The target was a YqgF/RNase H-like domain-containing protein from Bacillota.

Target sequence: MIIAIDPGRDKCGLAVVKKDLTVEYKEVVATTDLKSKVEKTQEKYQVEDLVLGDGTKSQEIKIEIEEFFKRVIIVDEAHSTLEARAIYWQDNPPTGWRRLLPTSLQTPPQPIDDYVAVILATRYLKKD

Starting nanobody sequence (numbered sequentially, as is the target): EVQLVESGGGLVQAGGSLRLSCVASGISISKLNLAWYRQPPGNERDWVATIFKEIKIYADSVKGRFTVSRDNAKNTLYLQMNSLEPEDTATYYCWDANNDIWGQGTLVTVSS

In silico complex, binder last:
């Protein structure tokens, strides 16, 4: 089981993923709340490894939360948004007039940072 | 050409278990992004579970009780449903997200 974080200026994605790629937990968290949320998450799961995306504010976030983990692994976020968007639409298919457009041509109506975090976890777990 | 056929529905008492099957033909499921949905009587279709490559995601209402899996040798997607509740009563559909193809559905009735 690992924790993955999609770092961001205002919002972060947080995911707890099992080694068999089952998503145990995911949430979009305000960046200002991230440290307290990571602390609460570690009270429950006590995982050793953090997978952290290399995006905006990655280094600042690493410094803030690395104390809660034994190891922090930085992973490339390239193309992660496209995969996350695909999963979002599978879980939340468009309704009404949104069905008239391919999902590849429309932005999800909600933040998908939590789905990006799932993708980052998956990339680490499959390579490891 | 491509078809999905659900089976395994039926009447079960609360607390019971069922395993639903979705057999694909005309395409291999090993690389498909597949989901289970359900439509309770008189309601809209609700998402239940997703298998996207090897990633498994569940609706909060079924997490811990339902398990999605695929058997590539049988070209079949499964939904193992445990600790069934009357609120799980619905017609269950499998969905091939890659081709936007739905099965015909299988009815699950959970009695109290």
């Amino acid at each position: 089981m690992i924790i993955a974080i999609d770092p961001g200026r205002d919002k972060c994605g947080l995911a707890v993923v099992k080694k068999d790629l089952t998503v145990e937990y995911k949430e979009v968290v305000a960046t200002t709340d991230l440290k307290s949320k990571v602390e609460k998450t570690q009270e429950k799961y006590q995982v050793e490894d953090l997978v952290l995306g290399d995006g905006t504010k990655s280094q600042e976030i690493k410094i803030e939360i690395e104390e809660f983990f034994k190891r922090v692994i930085i992973v490339d976020e390239a193309h992660s948004t496209l995969e996350a968007r695909a999963i979002y639409w599978q879980d939340n298919p468009p309704t009404g007039w949104r069905r008239l457009l391919p999902t590849s041509l429309q932005t999800p109506p909600q933040p998908i940072d939590d789905y990006v975090a799932v993708i980052l976890a998956t990339r680490y777990l499959k390579k490891d | 050409e491509v078809q999905l056929v659900e089976s395994g529905g039926g009447l079960v008492q609360a607390g019971g278990s069922l395993r639903l099957s979705c057999v694909a033909s005309g395409i291999s499921i090993s690389k498909l992004n597949l989901a289970w949905y359900r439509q309770p009587p008189g309601n809209e279709r609700d998402w239940v579970a997703t298998i996207f490559k090897e990633i498994k995601i569940y609706a909060d209402s079924v997490k811990g009780r339902f398990t999605v899996s695929r058997d590539n040798a049988k070209n079949t997607l499964y939904l193992q449903m445990n600790s069934l509740e009357p609120e799980d009563t619905a017609t269950y559909y499998c969905w091939d997200a890659n081709n936007d193809i739905w099965g015909q559905g299988t009815l699950v009735t959970v009695s109290s």

All structures and binding outcomes described here were computed predictions rather than measurements.

## Variant 1

Binder serine 28, in CDR1, was mutated to aspartate. The serine had no stable contact with the target. The variant scored below the starting design and was dropped. It could not be placed reliably on the target, a result that the contacts did not explain.

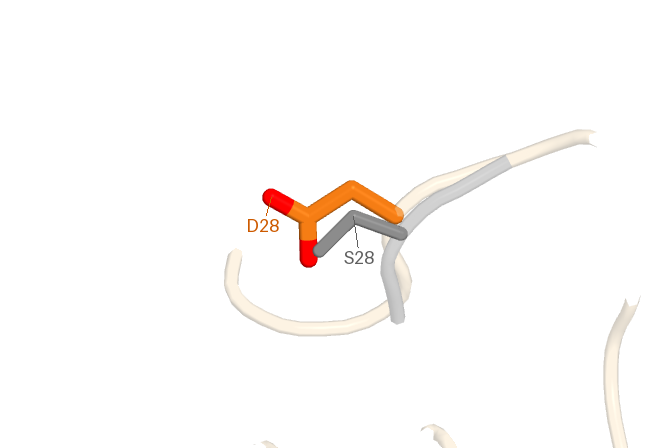
Serine 28 to aspartate, overlaid on the earlier pose, with the old side chain gray and the new one orange; target residues, blue in close-ups, are too distant to appear. Dashes in these pictures mark polar contacts in a single prediction; some don't hold up in repeat predictions, and the text doesn't count them.

## Variant 2

In CDR2, lysine 53, which formed a salt bridge with target Glu83, was changed to glutamate. Predicted binding was essentially unchanged, and the starting design was retained. Glu53 paired with target Lys126 but also lay near the like charge of Glu83, so the new attraction may have only offset the lost bridge and added repulsion.

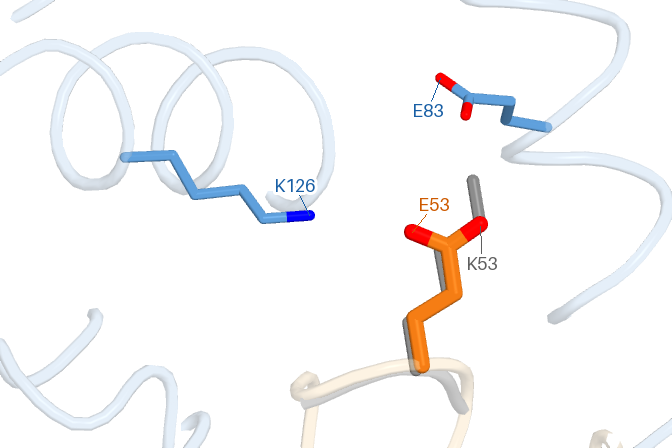
Lysine 53 to glutamate, with target Glu83 and Lys126.

## Variant 3

This variant combined alanine 35 to glycine (CDR1), phenylalanine 52 to tyrosine (CDR2) and alanine 97 to lysine (CDR3). All three sites faced a target helix: Ala35 grazed Gln90, Phe52 rested on Ala86 and Ile87, and Ala97 lay against Gln90. The combination was far inferior by the score and was discarded. No reliable binding mode emerged, and the loss could not be assigned to any one mutation.

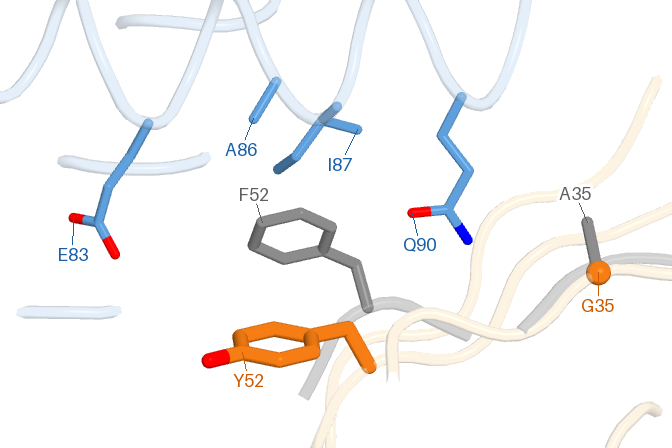
Phenylalanine 52 to tyrosine and alanine 35 to glycine, overlaid on the earlier pose, with target Glu83, Ala86, Ile87 and Gln90.

## Variant 4

Alanine 35 to glutamine was paired with isoleucine 57 to phenylalanine. Ala35 lay at the margin of target Gln90, while Ile57, in CDR2, made hydrophobic contact with target Val23 and Tyr115. The pair was expected to reduce affinity greatly and was not kept. The modelled placement became uncertain. Both replacements were larger, so crowding at either site was a possible cause.

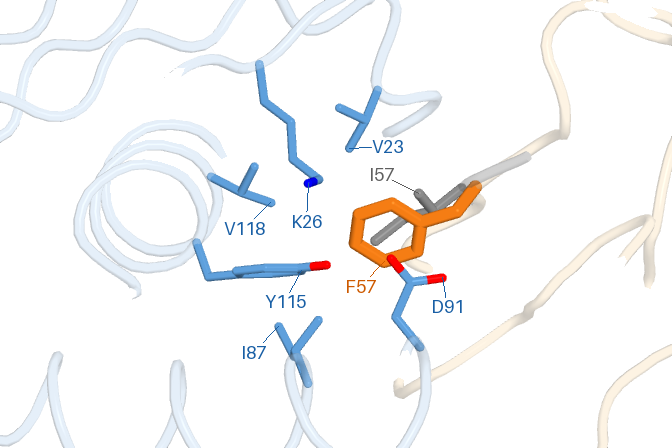
Isoleucine 57 to phenylalanine, with target Val23, Lys26, Ile87, Asp91, Tyr115 and Val118.

## Variant 5

The mutations were phenylalanine 52 to tyrosine, lysine 53 to glutamate and alanine 97 to lysine. The original residues contacted target Ala86 and Ile87, Glu83, and Gln90, respectively. This variant was predicted to bind better than the start and became the best design so far.

Tyr52 preserved the aromatic packing on Ala86 and Ile87, and Glu53 formed a salt bridge with Lys126, this time without a close approach to Glu83. The long side chain of Lys97 reached target Trp89 as well as Gln90, which may have helped by covering more of the helix. No mutation could be credited alone: Glu53 had been neutral by itself, and the other two had scored poorly alongside Gly35.

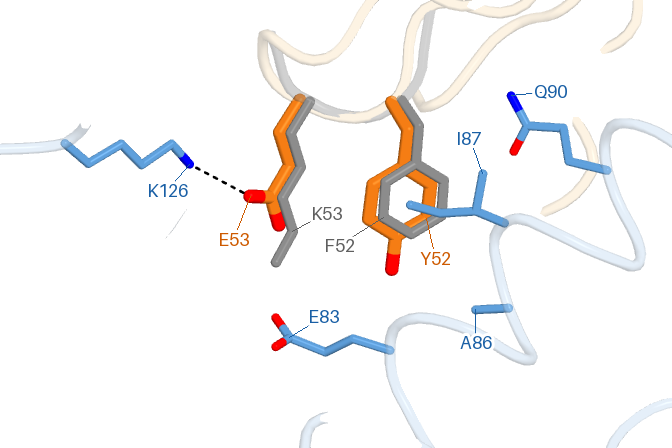
Phenylalanine 52 to tyrosine and lysine 53 to glutamate, with target Glu83, Ala86, Ile87, Gln90 and Lys126.

## Variant 6

Tyrosine 58, a CDR2 residue lying against target Thr22, was changed to phenylalanine. The variant scored above the best design so far and replaced it. Phe58 only brushed Thr22, but hydrogen bonds appeared elsewhere, from binder Tyr37 to the backbone of target Asp91 and from the backbone of binder Ile51 to target Gln90. Removing the hydroxyl may have let the nanobody settle more favorably against the helix.

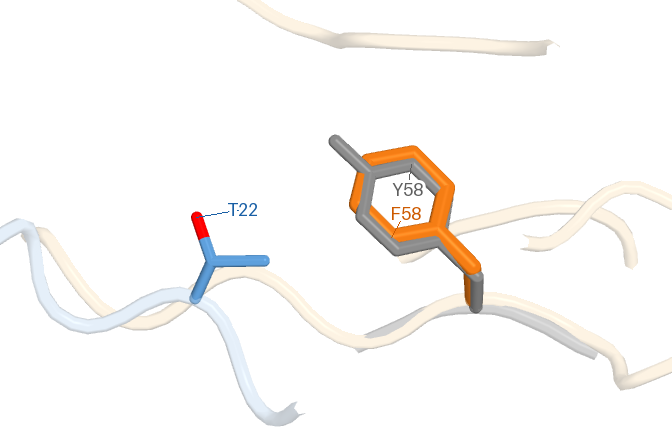
Tyrosine 58 to phenylalanine, with target Thr22.

## Variant 7

Binder tyrosine 52, whose ring covered target Ala86 and Ile87, was mutated to aspartate. Predicted binding was far worse, and Tyr52 was retained. The variant had no dependable pose. A short, charged side chain probably could not replace an aromatic ring on this nonpolar patch, where it would shed water without gaining a charge partner.

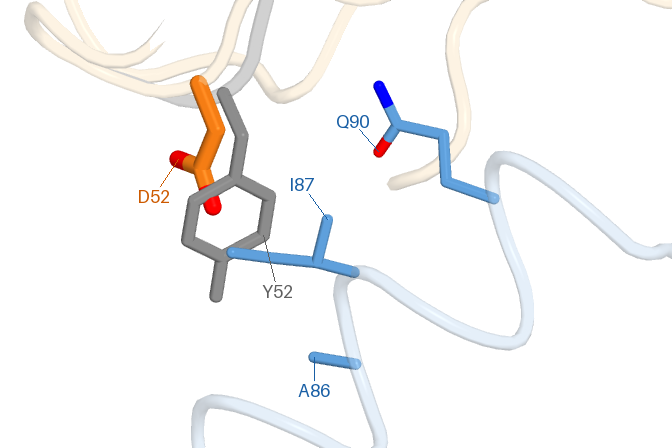
Tyrosine 52 to aspartate, overlaid on the earlier pose, with target Ala86, Ile87 and Gln90.

## Variant 8

Threonine 50 to asparagine, lysine 56 to tryptophan and lysine 97 to histidine were introduced together. In CDR2, Thr50 touched target Gln90 and hydrogen-bonded to Asp91, while Lys56 bonded to the backbone of target Asp20 and paired its own backbone with those of Leu21 and Val23. In the current model, Lys97 contacted target Trp89, Gln90 and Thr103, with a hydrogen bond to the last.

The variant scored far below the best design so far and was set aside. Its position on the target was unresolved. Each mutation could have disturbed a hydrogen bond, but their effects were not separable.

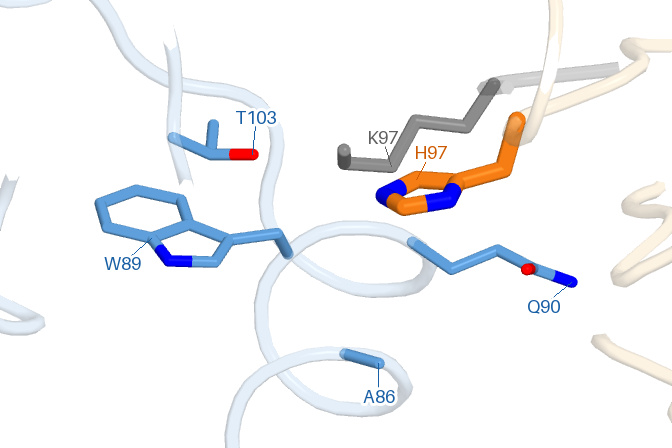
Lysine 97 to histidine, overlaid on the earlier pose, with target Ala86, Trp89, Gln90 and Thr103.

## Variant 9

Glutamate 54, in CDR2, was changed to tryptophan. It had made only glancing contact with target Asp20, Leu21 and Lys126. The mutation was expected to reduce affinity and was not adopted. Trp54 did pack against Leu21, but this may not have compensated for losing a negative charge near Lys126.

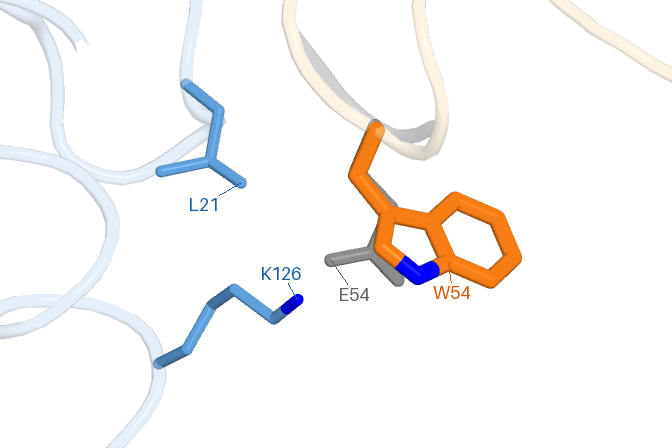
Glutamate 54 to tryptophan, with target Leu21 and Lys126.

## Variant 10

Three aromatic binder residues were replaced: tyrosine 52 to valine, phenylalanine 58 to asparagine and tryptophan 95 to isoleucine. Tyr52 sat on target Ala86 and Ile87, Phe58 skimmed Thr22, and Trp95, in CDR3, lay against Gln90 and Pro93. By the score the variant was far inferior, and none of its mutations was kept. No trustworthy complex was obtained. The smaller side chains plausibly left gaps at the interface, although which mattered most was unknown.

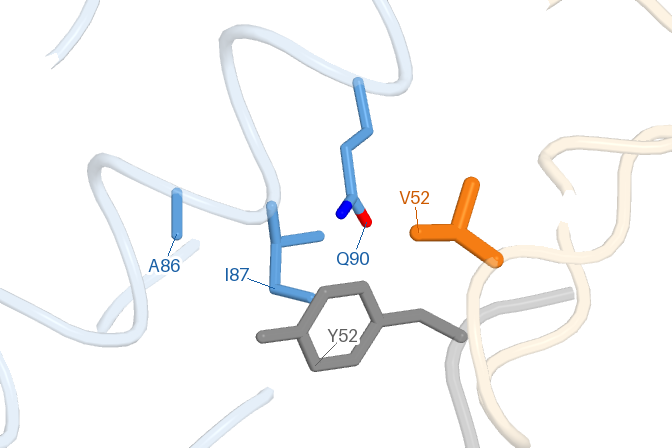
Tyrosine 52 to valine, with target Ala86, Ile87 and Gln90.

## Variant 11

This variant carried leucine 34 to lysine (CDR1), isoleucine 51 to asparagine and isoleucine 57 to phenylalanine (both CDR2). Leu34 and Ile51 hydrogen-bonded to target Gln90 through their backbones, and Ile57 contacted target Val23. It was predicted to bind far worse and was discarded. Its docking was uncertain. Polar side chains at 34 and 51 may have unsettled the nanobody's own packing. Phe57, shared with variant 4, was also suspect but was never tested alone.

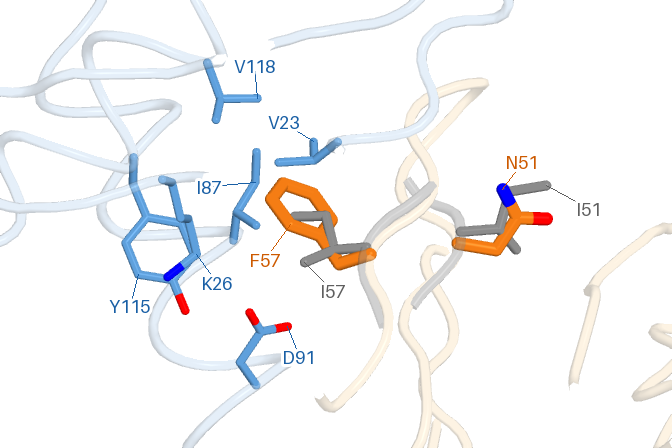
Isoleucine 57 to phenylalanine and isoleucine 51 to asparagine, with target Val23, Lys26, Ile87, Asp91, Tyr115 and Val118.

## Variant 12

Serine 28 to aspartate was tested again, now in the variant 6 background, where the serine still had no lasting target contact. The variant scored level with the best design so far, which was retained. Asp28 also stayed clear of the target. The penalty seen in variant 1 therefore seemed to depend on the surrounding sequence.

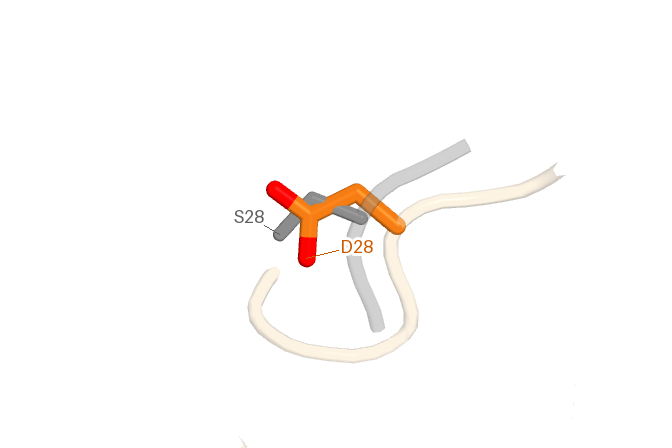
Serine 28 to aspartate, with no target residue near enough to be drawn.

## Variant 13

Lysine 31, a CDR1 residue with no persistent target contact, was mutated to aspartate. Expected affinity remained about the same, and the mutation was not carried forward. Asp31 found no partner either, which probably explained why the charge reversal mattered little.

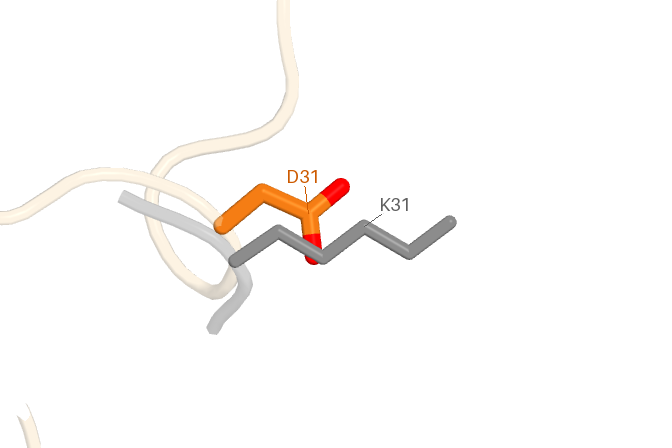
Lysine 31 to aspartate, with no target residue within drawing range.

## Variant 14

Serine 28 to aspartate was combined with alanine 35 to glycine. Ser28 lay away from the target, and Ala35 lightly touched target Gln90. The pair was expected to enhance affinity and gave a new best design so far.

Neither residue gained a contact, but hydrogen bonds shifted elsewhere. Target Gln90 gained bonds with binder Tyr37 and the Trp95 backbone, and lost those with the backbones of Leu34 and Ile51. Tyr37 released the backbone of target Asp91, while framework Lys63 bonded to the backbone of target Glu24. Since Asp28 alone had been neutral in this background, the gain probably involved Gly35, whose missing methyl group may have given Gln90 room to rearrange. Variant 3 indicated that glycine did not bring a benefit in every context.

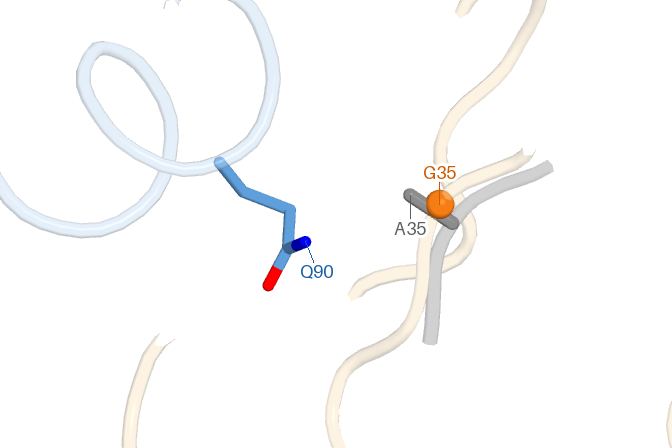
Alanine 35 to glycine, with target Gln90.

## Variant 15

The binder mutations were threonine 50 to isoleucine and lysine 56 to arginine. Thr50 contacted target Gln90 and hydrogen-bonded to Asp91, and Lys56 held the backbone of the target loop at Asp20, Leu21 and Val23. The variant scored far below the best design so far and was dropped. It yielded no credible pose. Isoleucine lacks the hydroxyl that bonded to Asp91, and arginine, though still positive, may have fitted the loop poorly. As in variant 8, both positions changed together, so either could have been responsible.

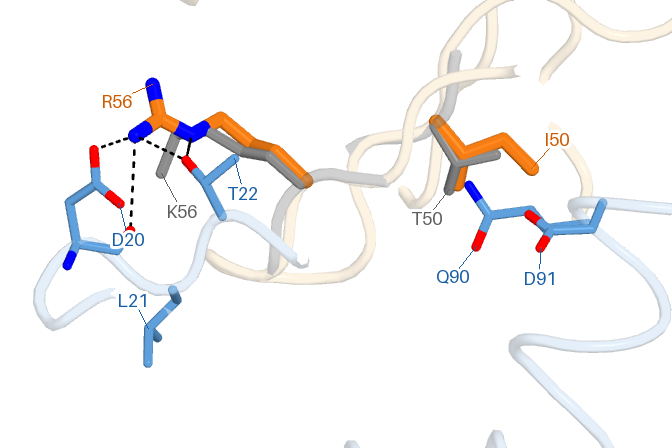
Lysine 56 to arginine and threonine 50 to isoleucine, with target Asp20, Leu21, Thr22, Gln90 and Asp91.

## Variant 16

Leucine 34 to aspartate, tyrosine 52 to asparagine and glutamate 53 to aspartate were made together. Leu34 just reached target Gln90, Tyr52 packed against Ala86 and Ile87, and Glu53 was salt-bridged to Lys126. Predicted binding fell sharply, and the mutations were not kept. No binding mode could be assigned with confidence. Loss of the ring at 52 was a likely contributor, consistent with variants 7 and 10, although a charge at 34 or the shorter reach of Asp53 could also have mattered.

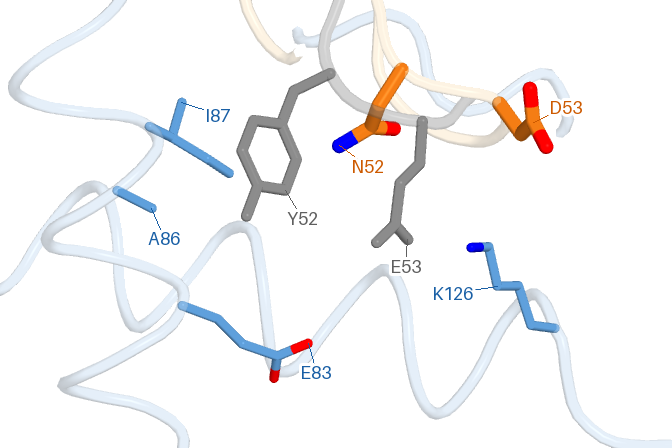
Tyrosine 52 to asparagine and glutamate 53 to aspartate, overlaid on the earlier pose, with target Glu83, Ala86, Ile87 and Lys126.

## Final design and target preferences

Variant 14 was the best design overall and was predicted to bind far better than the start, with a confidently modelled interface. It carried Asp28, Gly35, Tyr52, Glu53, Phe58 and Lys97.

Final sequence: EVQLVESGGGLVQAGGSLRLSCVASGIDISKLNLGWYRQPPGNERDWVATIYEEIKIFADSVKGRFTVSRDNAKNTLYLQMNSLEPEDTATYYCWDKNNDIWGQGTLVTVSS

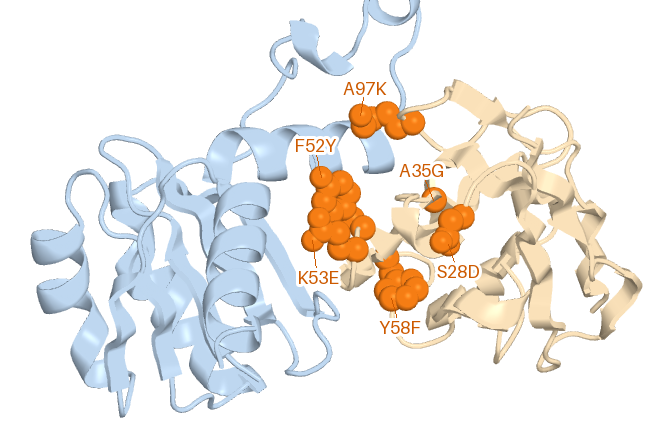
The final complex, with the target pale blue, the binder pale orange and the side chains that differ from the start as orange spheres.

The predictions favored a binder that enclosed target Gln90 and its helix. This meant an aromatic ring at binder position 52 over Ala86 and Ile87, a small hydroxyl side chain at 50 for Asp91, and a long lysine at 97 along Ala86, Trp89 and Gln90. Aromatic Tyr37, Trp47, Trp95 and Trp102 covered the target's Gln90, Asp91 and Pro93, and glycine at 35 was favored once the other retained mutations were present.

On the neighboring surface, the favored CDR2 paired its backbone at Lys56 with the target's Leu21–Val23 loop. It placed aliphatic Ile55 on Val118 and Thr122, Ile57 on Val23, phenylalanine rather than tyrosine at 58 beside Thr22, and a glutamate at 53 near Lys126.

The predictions most directly disfavored aspartate at 52 and tryptophan at 54. On evidence from combined mutations only, they also argued against other non-aromatic residues at 52, bulk at 35 or 57, charge at 34, and replacement of Thr50, Ile51, Lys56 or Trp95. Adding negative charge away from the interface, at 28 or 31, brought no predicted benefit by itself.